# A nanobody against a bacterial superinfection exclusion protein

The surface that this nanobody covered on its target, a bacterial superinfection exclusion protein, was built from two helices with a short strand and several loops alongside. One helix carried glutamates beside an isoleucine, the other mixed leucines and alanine with amide side chains, and a nearby loop presented a phenylalanine.

Target sequence: MTKKLRIWHVPQVPGERMIVEVPDLASARLVLNTLAQYDLFQLEQNIKPDFANAQGLEVLDPATGEWEDWYDDETGLSFEEYCIEGYLDQPTDSE

Starting nanobody sequence: QVQLVESGGGLVQPGRSLRLSCAASGYTIAFKLVAWYRQAPGKQRELVASITSYGRTRYADSVKGRFTISRDNGKNTVYLQMNSLKPEDTAVYYCNVWNRGYWGQGTQVTVSS

The predicted pose of the binder on its target:
């Protein structure tokens, strides 16, 4: 079964985490990128004077019922590392 | 103004060292992954090294053991220490903060006899 995923985003540290459940890693990247771009947009439009954001991806551990930091099972990479190393941009093998 | 400025490049002989700096202003990079990339003429930009907000570092195989990435969050700056430089390290070096959409001018590193 597909593991349950959620992103968290803090637009200004220290602060409350905004939580969004997401269906997959591609959606997680899109939501995190959009929230980070929105922080920059707000700065550029003089809506806020600065920002110091923080973000992450969590997975629900079905055994404990607790949300934990997501790491790729094969590589051990965090989500940020996984994204910059191009794993989400790799084509799947042909059928 | 949001700026991310690379510095520290130069012309050096093989086997020498350089230290690059990536200084940010207008926003705080302490909570973000920062990475160094390089682009040689006629080649695609490639990931060289990364450092997470919690200090984990990763390196491309071609530079592992020779390059060290570090961060000084008090100065809002990330560094790349490049030792044992080789001609194939010649490139423009860029830093980038994860999910930022722009690239600066970079800093030129040239390794030649």
């Amino acid at each position: 079964m597909t593991k349950k995923l959620r992103i968290w985003h803090v637009p200004q540290v220290p602060g409350e985490r905004m939580i969004v459940e997401v269906p997959d890693l591609a959606s997680a990247r899109l939501v995190l990128n959009t929230l980070a771009q929105y922080d920059l947009f707000q700065l550029e439009q003089n809506i806020k004077p600065d920002f110091a954001n923080a973000q992450g991806l969590e997975v629900l551990d079905p055994a404990t019922g607790e949300w934990e930091d997501w790491y790729d099972d094969e590589t051990g990479l965090s989500f940020e590392e996984y994204c910059i190393e191009g794993y989400l941009d790799q084509p799947t093998d042909s059928e | 103004q949001v700026q991310l400025v690379e510095s520290g490049g130069g012309l050096v002989q093989p086997g020498r060292s350089l230290r690059l700096s990536c200084a940010a202003s207008g926003y705080t990079i302490a909570f973000k992954l920062v990475a160094w990339y390089r682009q040689a003429p006629g080649k695609q930009r490639e990931l060289v090294a990364s450092i997470t907000s919690y200090g984990r570092t990763r390196y491309a195989d071609s530079v592992k053991g020779r390059f060290t990435i570090s961060r000084d969050n008090g100065k809002n700056t990330v560094y790349l220490q490049m030792n044992s430089l080789k001609p194939e390290d010649t490139a423009v070096y860029y830093c980038n903060v994860w999910n930022r959409g722009y690239w600066g001018q970079g800093t030129q590193v040239t390794v030649s006899s």

All structures and outcomes described here were computed, not measured. Residues are numbered sequentially along each chain, without an antibody numbering scheme.

In the starting model, the binder's CDR1 lay against the target's F51 to Q55 stretch and reached the acidic helix containing E80, E81, I84 and E85. CDR2 and framework residue L47 also met that helix, while CDR3 spanned from it to the helix running from L32 to L43. Each trial mutated the running best, initially this starting design.

## Trial 1: N99S

Following N99S, the binder was predicted to bind more tightly. In CDR3, the asparagine had rested against the target's N33 and hydrogen-bonded to Q55. Serine kept both interactions and added hydrogen bonds to N33 and the backbone of L32, suggesting that a short hydroxyl fitted this polar niche better than an amide. Elsewhere, binder K32 gained contact with target N53, and binder R100 left target L40. N99S was carried forward.

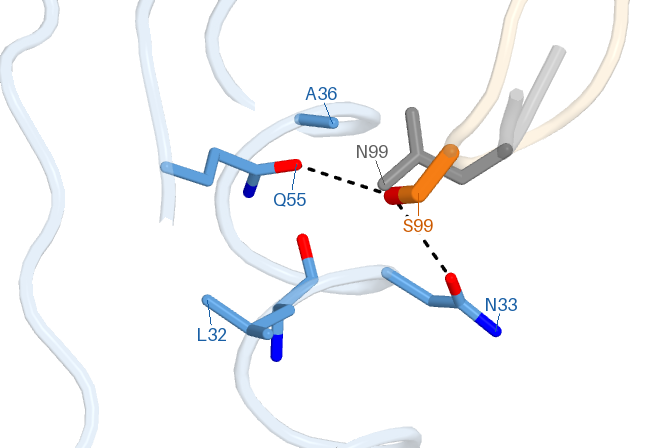
N99S with the old side chain in gray, the new one in orange, and target residues L32, N33, A36 and Q55 in blue. Each close-up shows one of several predicted models, with close polar atoms joined by dashes; the discussion ignores those that don't recur across predictions.

## Trial 2: S50N

Versus the running best, S50N was predicted to bind far worse. This CDR2 serine had only grazed the target's I84, and the variant could not be placed reliably on the target. So light a contact does not explain the loss, though there may have been no room for a larger polar group.

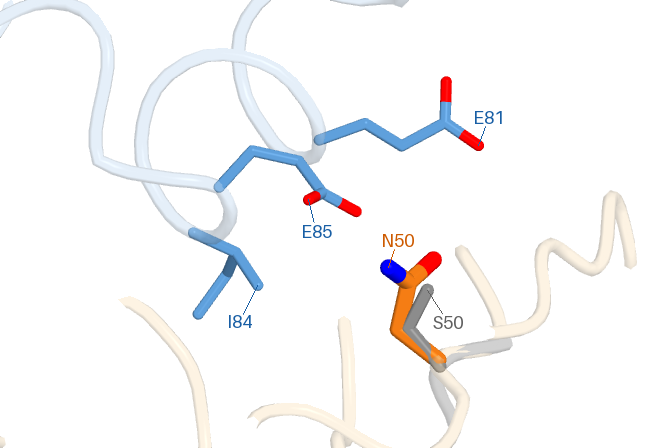
S50N with target residues E81, I84 and E85.

## Trial 3: R100K

The predicted affinity of the R100K variant came out about even with the running best. The CDR3 arginine had lain against the target's Q37, which lysine only brushed. Neither formed a salt bridge, so the guanidinium group apparently offered little that an amine could not. The mutation was not kept.

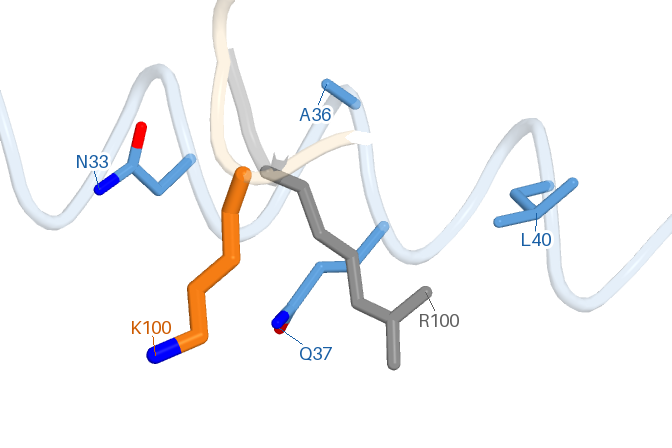
R100K with target residues N33, A36, Q37 and L40.

## Trial 4: F31V

With F31V in place, the modelled binding was far weaker. The CDR1 phenylalanine had covered the target's V13, A52 and A54, whereas valine made only glancing contact with N53 and A54. Binder K32 also lost its contact with target N53, and binder S99 its hydrogen bond to target N33. Valine was probably too short to cover this patch of small nonpolar side chains.

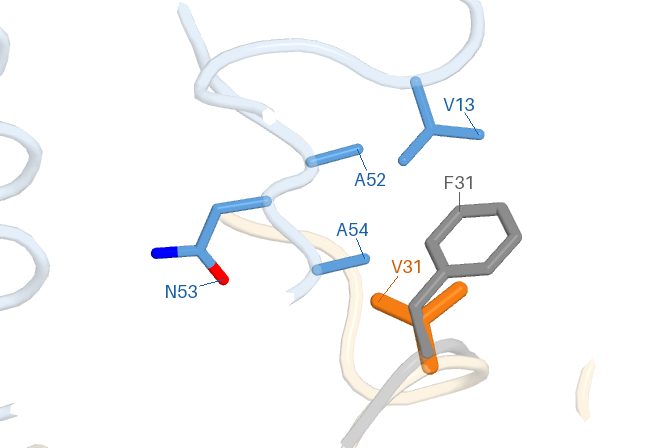
F31V with target residues V13, A52, N53 and A54.

## Trial 5: R56N

Grafting R56N onto the running best greatly loosened its predicted grip. From CDR2, arginine had formed a salt bridge with the target's E81 and a hydrogen bond to the backbone of G76. Asparagine, shorter and neutral, made neither and scarcely reached E81. The site evidently favored a long, positively charged donor.

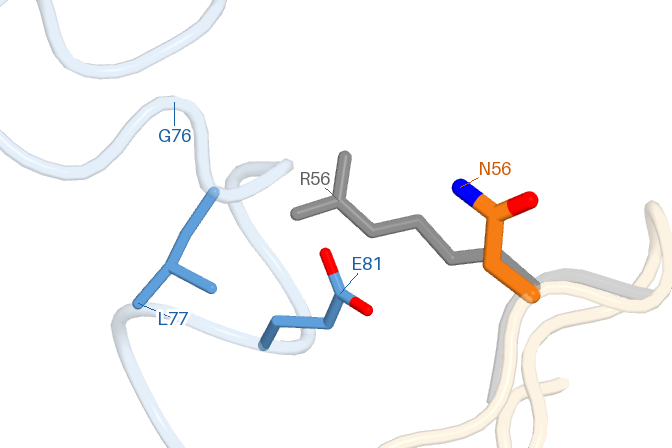
R56N with target residues G76, L77 and E81.

## Trial 6: F31M and Y54W

Following F31M and Y54W, the binder was expected to bind less tightly. Methionine retained only target A54 from the patch that the ring had covered. In CDR2, tyrosine had skimmed the target's Y71, S78 and E81, and tryptophan settled against S78.

Binder G26 gained a backbone hydrogen bond with target F51, but binder R100 came near the like-charged target R29, and the binder's V2, K32 and S99 lost interactions with target L43, N53 and N33, respectively. Poorer coverage at position 31 was a plausible cause, although the two mutations could not be separated.

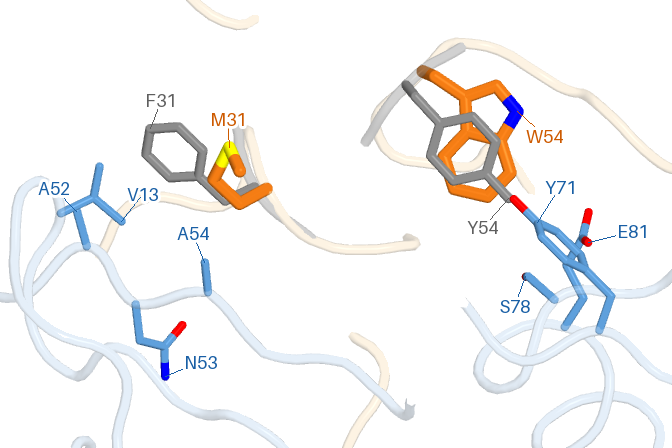
F31M and Y54W with target residues V13, A52, N53, A54, Y71, S78 and E81.

## Trial 7: F31V and Y102N

Versus the running best, the combination of F31V and Y102N was computed to bind far worse. Valine left the nonpolar patch and just brushed target N53, while asparagine at CDR3 position 102 still met target L40, as tyrosine had. Binder K32 lost its interactions with target N53 and Q55, and binder R58 slipped off target E81. F31V alone had already caused a large predicted loss, so little could be learned about Y102N.

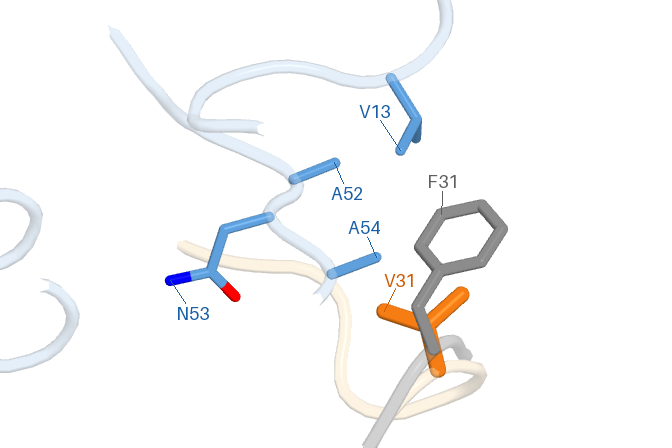
F31V with target residues V13, A52, N53 and A54.

## Trial 8: Y54Q and S99H

The predicted affinity of the variant carrying Y54Q and S99H came out behind the running best. Glutamine at binder position 54 made no lasting contact, where tyrosine had made only light ones. Histidine leaned against target A36 and gave up serine's hydrogen bonds to L32, N33 and Q55, while binder K32 lost contact with target N53. A ring too bulky for the polar niche would account for this, but Y54Q may have contributed.

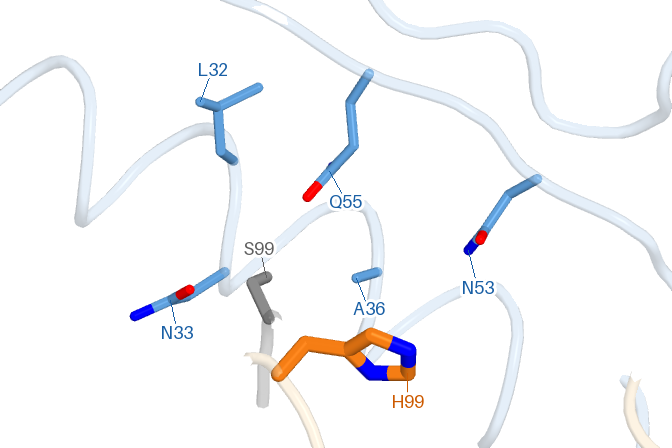
S99H with target residues L32, N33, A36, N53 and Q55.

## Trial 9: F31I

With F31I in place, the modelled binding was much weaker. Isoleucine reached target A54 but not V13 or A52. Nearby, binder T28 lost its backbone hydrogen bond with target F51 and its contact with A52, and binder K32 parted from target N53. A new contact between binder W98 and target Q55 did not compensate. Hydrophobicity alone seemed insufficient here: the broad, flat ring probably also helped to seat CDR1.

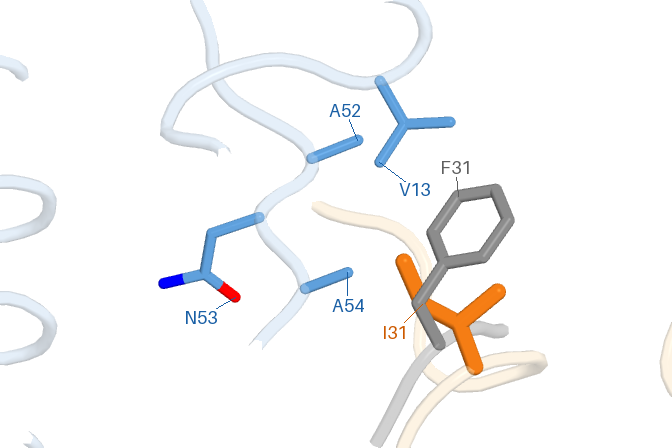
F31I with target residues V13, A52, N53 and A54.

## Trial 10: S50D

Grafting S50D onto the running best sharply loosened its predicted grip. Serine had lightly touched target I84, but with aspartate no dependable binding arrangement emerged. Repulsion from the target's E81 and E85 was possible, yet neutral asparagine had also fared very poorly. Crowding would fit both results, though the contacts could not confirm it.

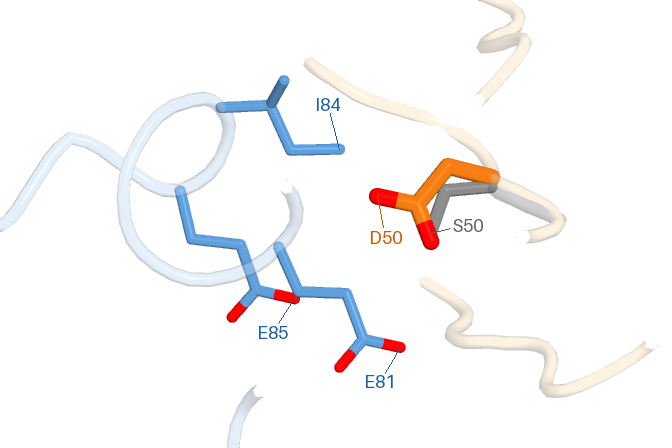
S50D, laid onto the earlier design's pose, with target residues E81, I84 and E85.

## Trial 11: L33Y and R100L

Following L33Y and R100L, the binder was predicted to bind far less tightly. The CDR1 leucine had nestled against the target's E80, E81 and I84, and the arginine against Q37. The variant's position on the target was too uncertain to assign new contacts. Tyrosine might have overfilled the space against the acidic helix, but this trial isolated neither mutation.

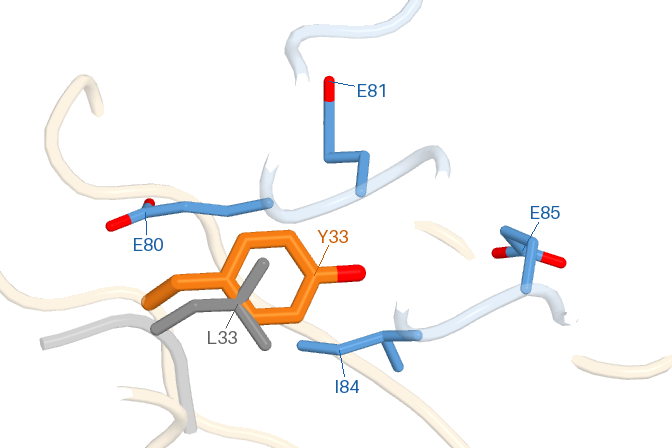
L33Y with target residues E80, E81, I84 and E85.

## Trial 12: R58S

Versus the running best, R58S was predicted to bind worse. This CDR2 arginine had stretched along the target's L77 and E81 and formed a salt bridge with E85. Serine kept only a faint contact with E85. Both chain length and charge probably mattered, although the penalty was milder than for R56N.

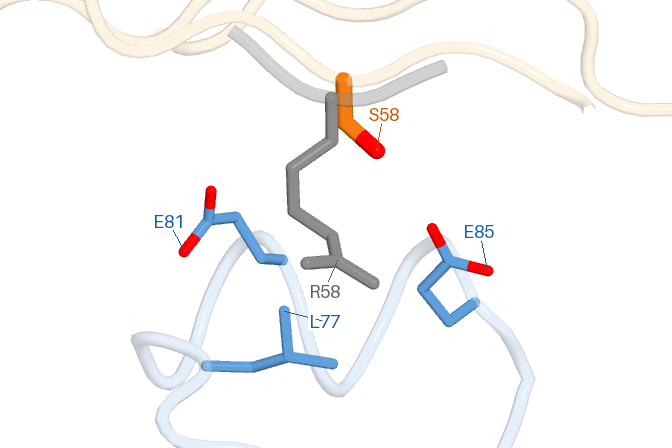
R58S with target residues L77, E81 and E85.

## Trial 13: L33N

The computed affinity of the L33N variant came out far behind the running best. Leucine had fitted against target E80, E81 and I84, and with asparagine the complex could not be modelled with confidence. Because the two side chains are similar in size, polarity was the likely problem. Even an acidic helix offers greasy surface, here from I84 and the methylene groups of the glutamates.

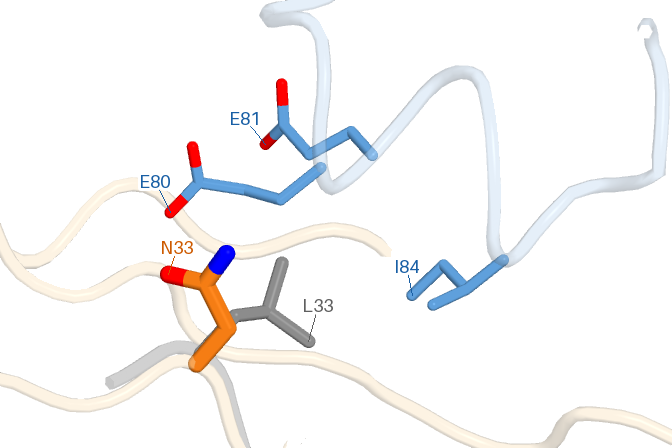
L33N, laid onto the earlier design's pose, with target residues E80, E81 and I84.

## Trial 14: R100I

With R100I in place, the modelled binding was stronger. Arginine had lain against target Q37, whereas isoleucine engaged L40 and F51, a nonpolar pair that presumably suited it better than they did a charged side chain. The gain came even though binder S99 lost its hydrogen bond to target N33 and binder Y102 its contact with target L40. R100I joined N99S in the running best.

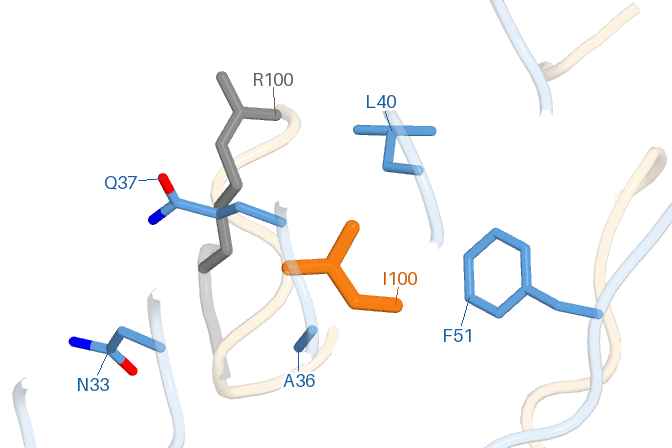
R100I with target residues N33, A36, Q37, L40 and F51.

## Trial 15: Y27H and I100L

Grafting Y27H and I100L onto the running best improved its predicted grip. In CDR1, histidine lay against target F51 as tyrosine had. Leucine also kept contact with F51, but met A36 in place of L40. Binder Y102 returned to target L40, and the backbone of binder S99 gained a hydrogen bond to target Q37.

Leucine's different branching may have let CDR3 settle more snugly, but neither mutation could be credited alone. Both were carried forward. Leucine's acceptance here also pointed to L33Y as the likelier source of the loss in trial 11.

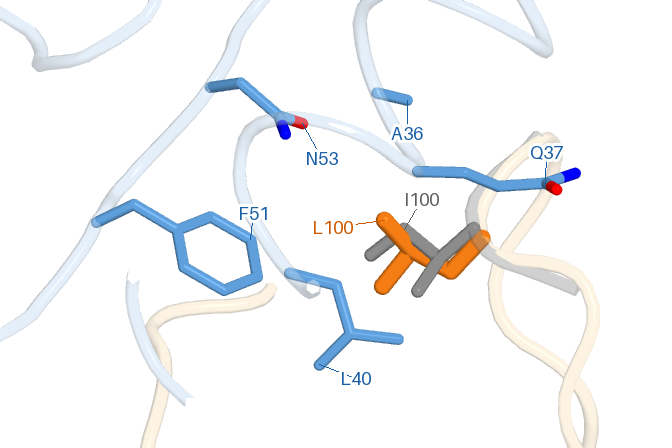
I100L with target residues A36, Q37, L40, F51 and N53.

## Trial 16: L100Y

Following L100Y, the binder was expected to bind less tightly. Tyrosine preserved leucine's contacts with target A36 and F51 and added N53, so the contacts did not explain the decline. The site may simply have preferred a compact aliphatic group to a large ring with a polar tip. Leucine stayed.

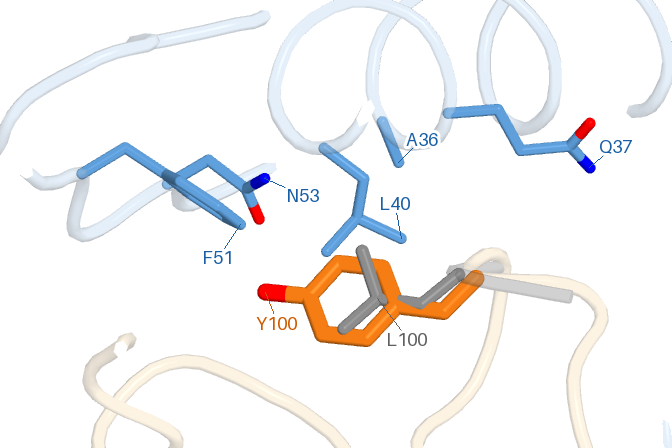
L100Y with target residues A36, Q37, L40, F51 and N53.

## The resulting design

The best design overall came from trial 15 and differed from the start by Y27H, N99S and R100L. Its interface was modelled with confidence, and it was predicted to bind far better than the starting nanobody.

Final sequence: QVQLVESGGGLVQPGRSLRLSCAASGHTIAFKLVAWYRQAPGKQRELVASITSYGRTRYADSVKGRFTISRDNGKNTVYLQMNSLKPEDTAVYYCNVWSLGYWGQGTQVTVSS

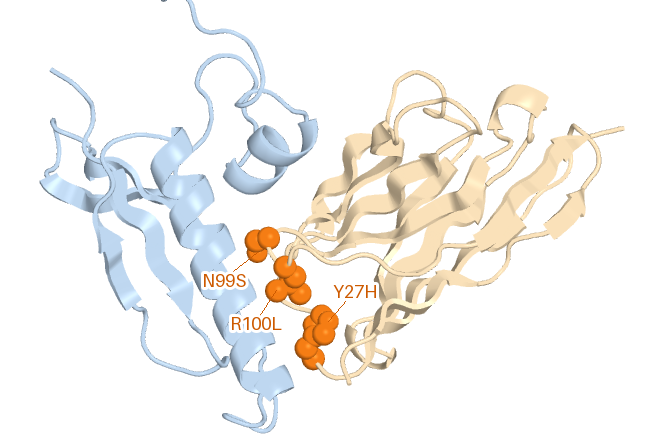
The whole final complex, with the target in pale blue, the binder in pale orange and the side chains that differ from the start as orange spheres.

## What this target wants from a binder

Along the target's acidic helix, the predictions favored long cationic side chains around a nonpolar core. Binder R56 paired with target E81 and binder R58 with target E85, while binder L33 lay against target I84. The binder's L47 and W98 also met I84, but were never varied.

Across the rest of the site, they favored phenylalanine at binder position 31 to cover target V13, A52 and A54, a small hydrogen-bonding serine at 99 near target N33 and Q55, and leucine or isoleucine at 100 against target F51. Histidine or tyrosine at binder position 27 could meet the same phenylalanine.

In the binder, the predictions argued against shortening and neutralizing either CDR2 arginine, replacing the ring at 31 with an aliphatic side chain, making position 33 polar, or enlarging the serine at 50 to asparagine or aspartate. At 100, positive charge and tyrosine were both less favored than a compact hydrophobe. Bulky rings at 33 and 99 also looked unfavorable, though each was tested only alongside another mutation.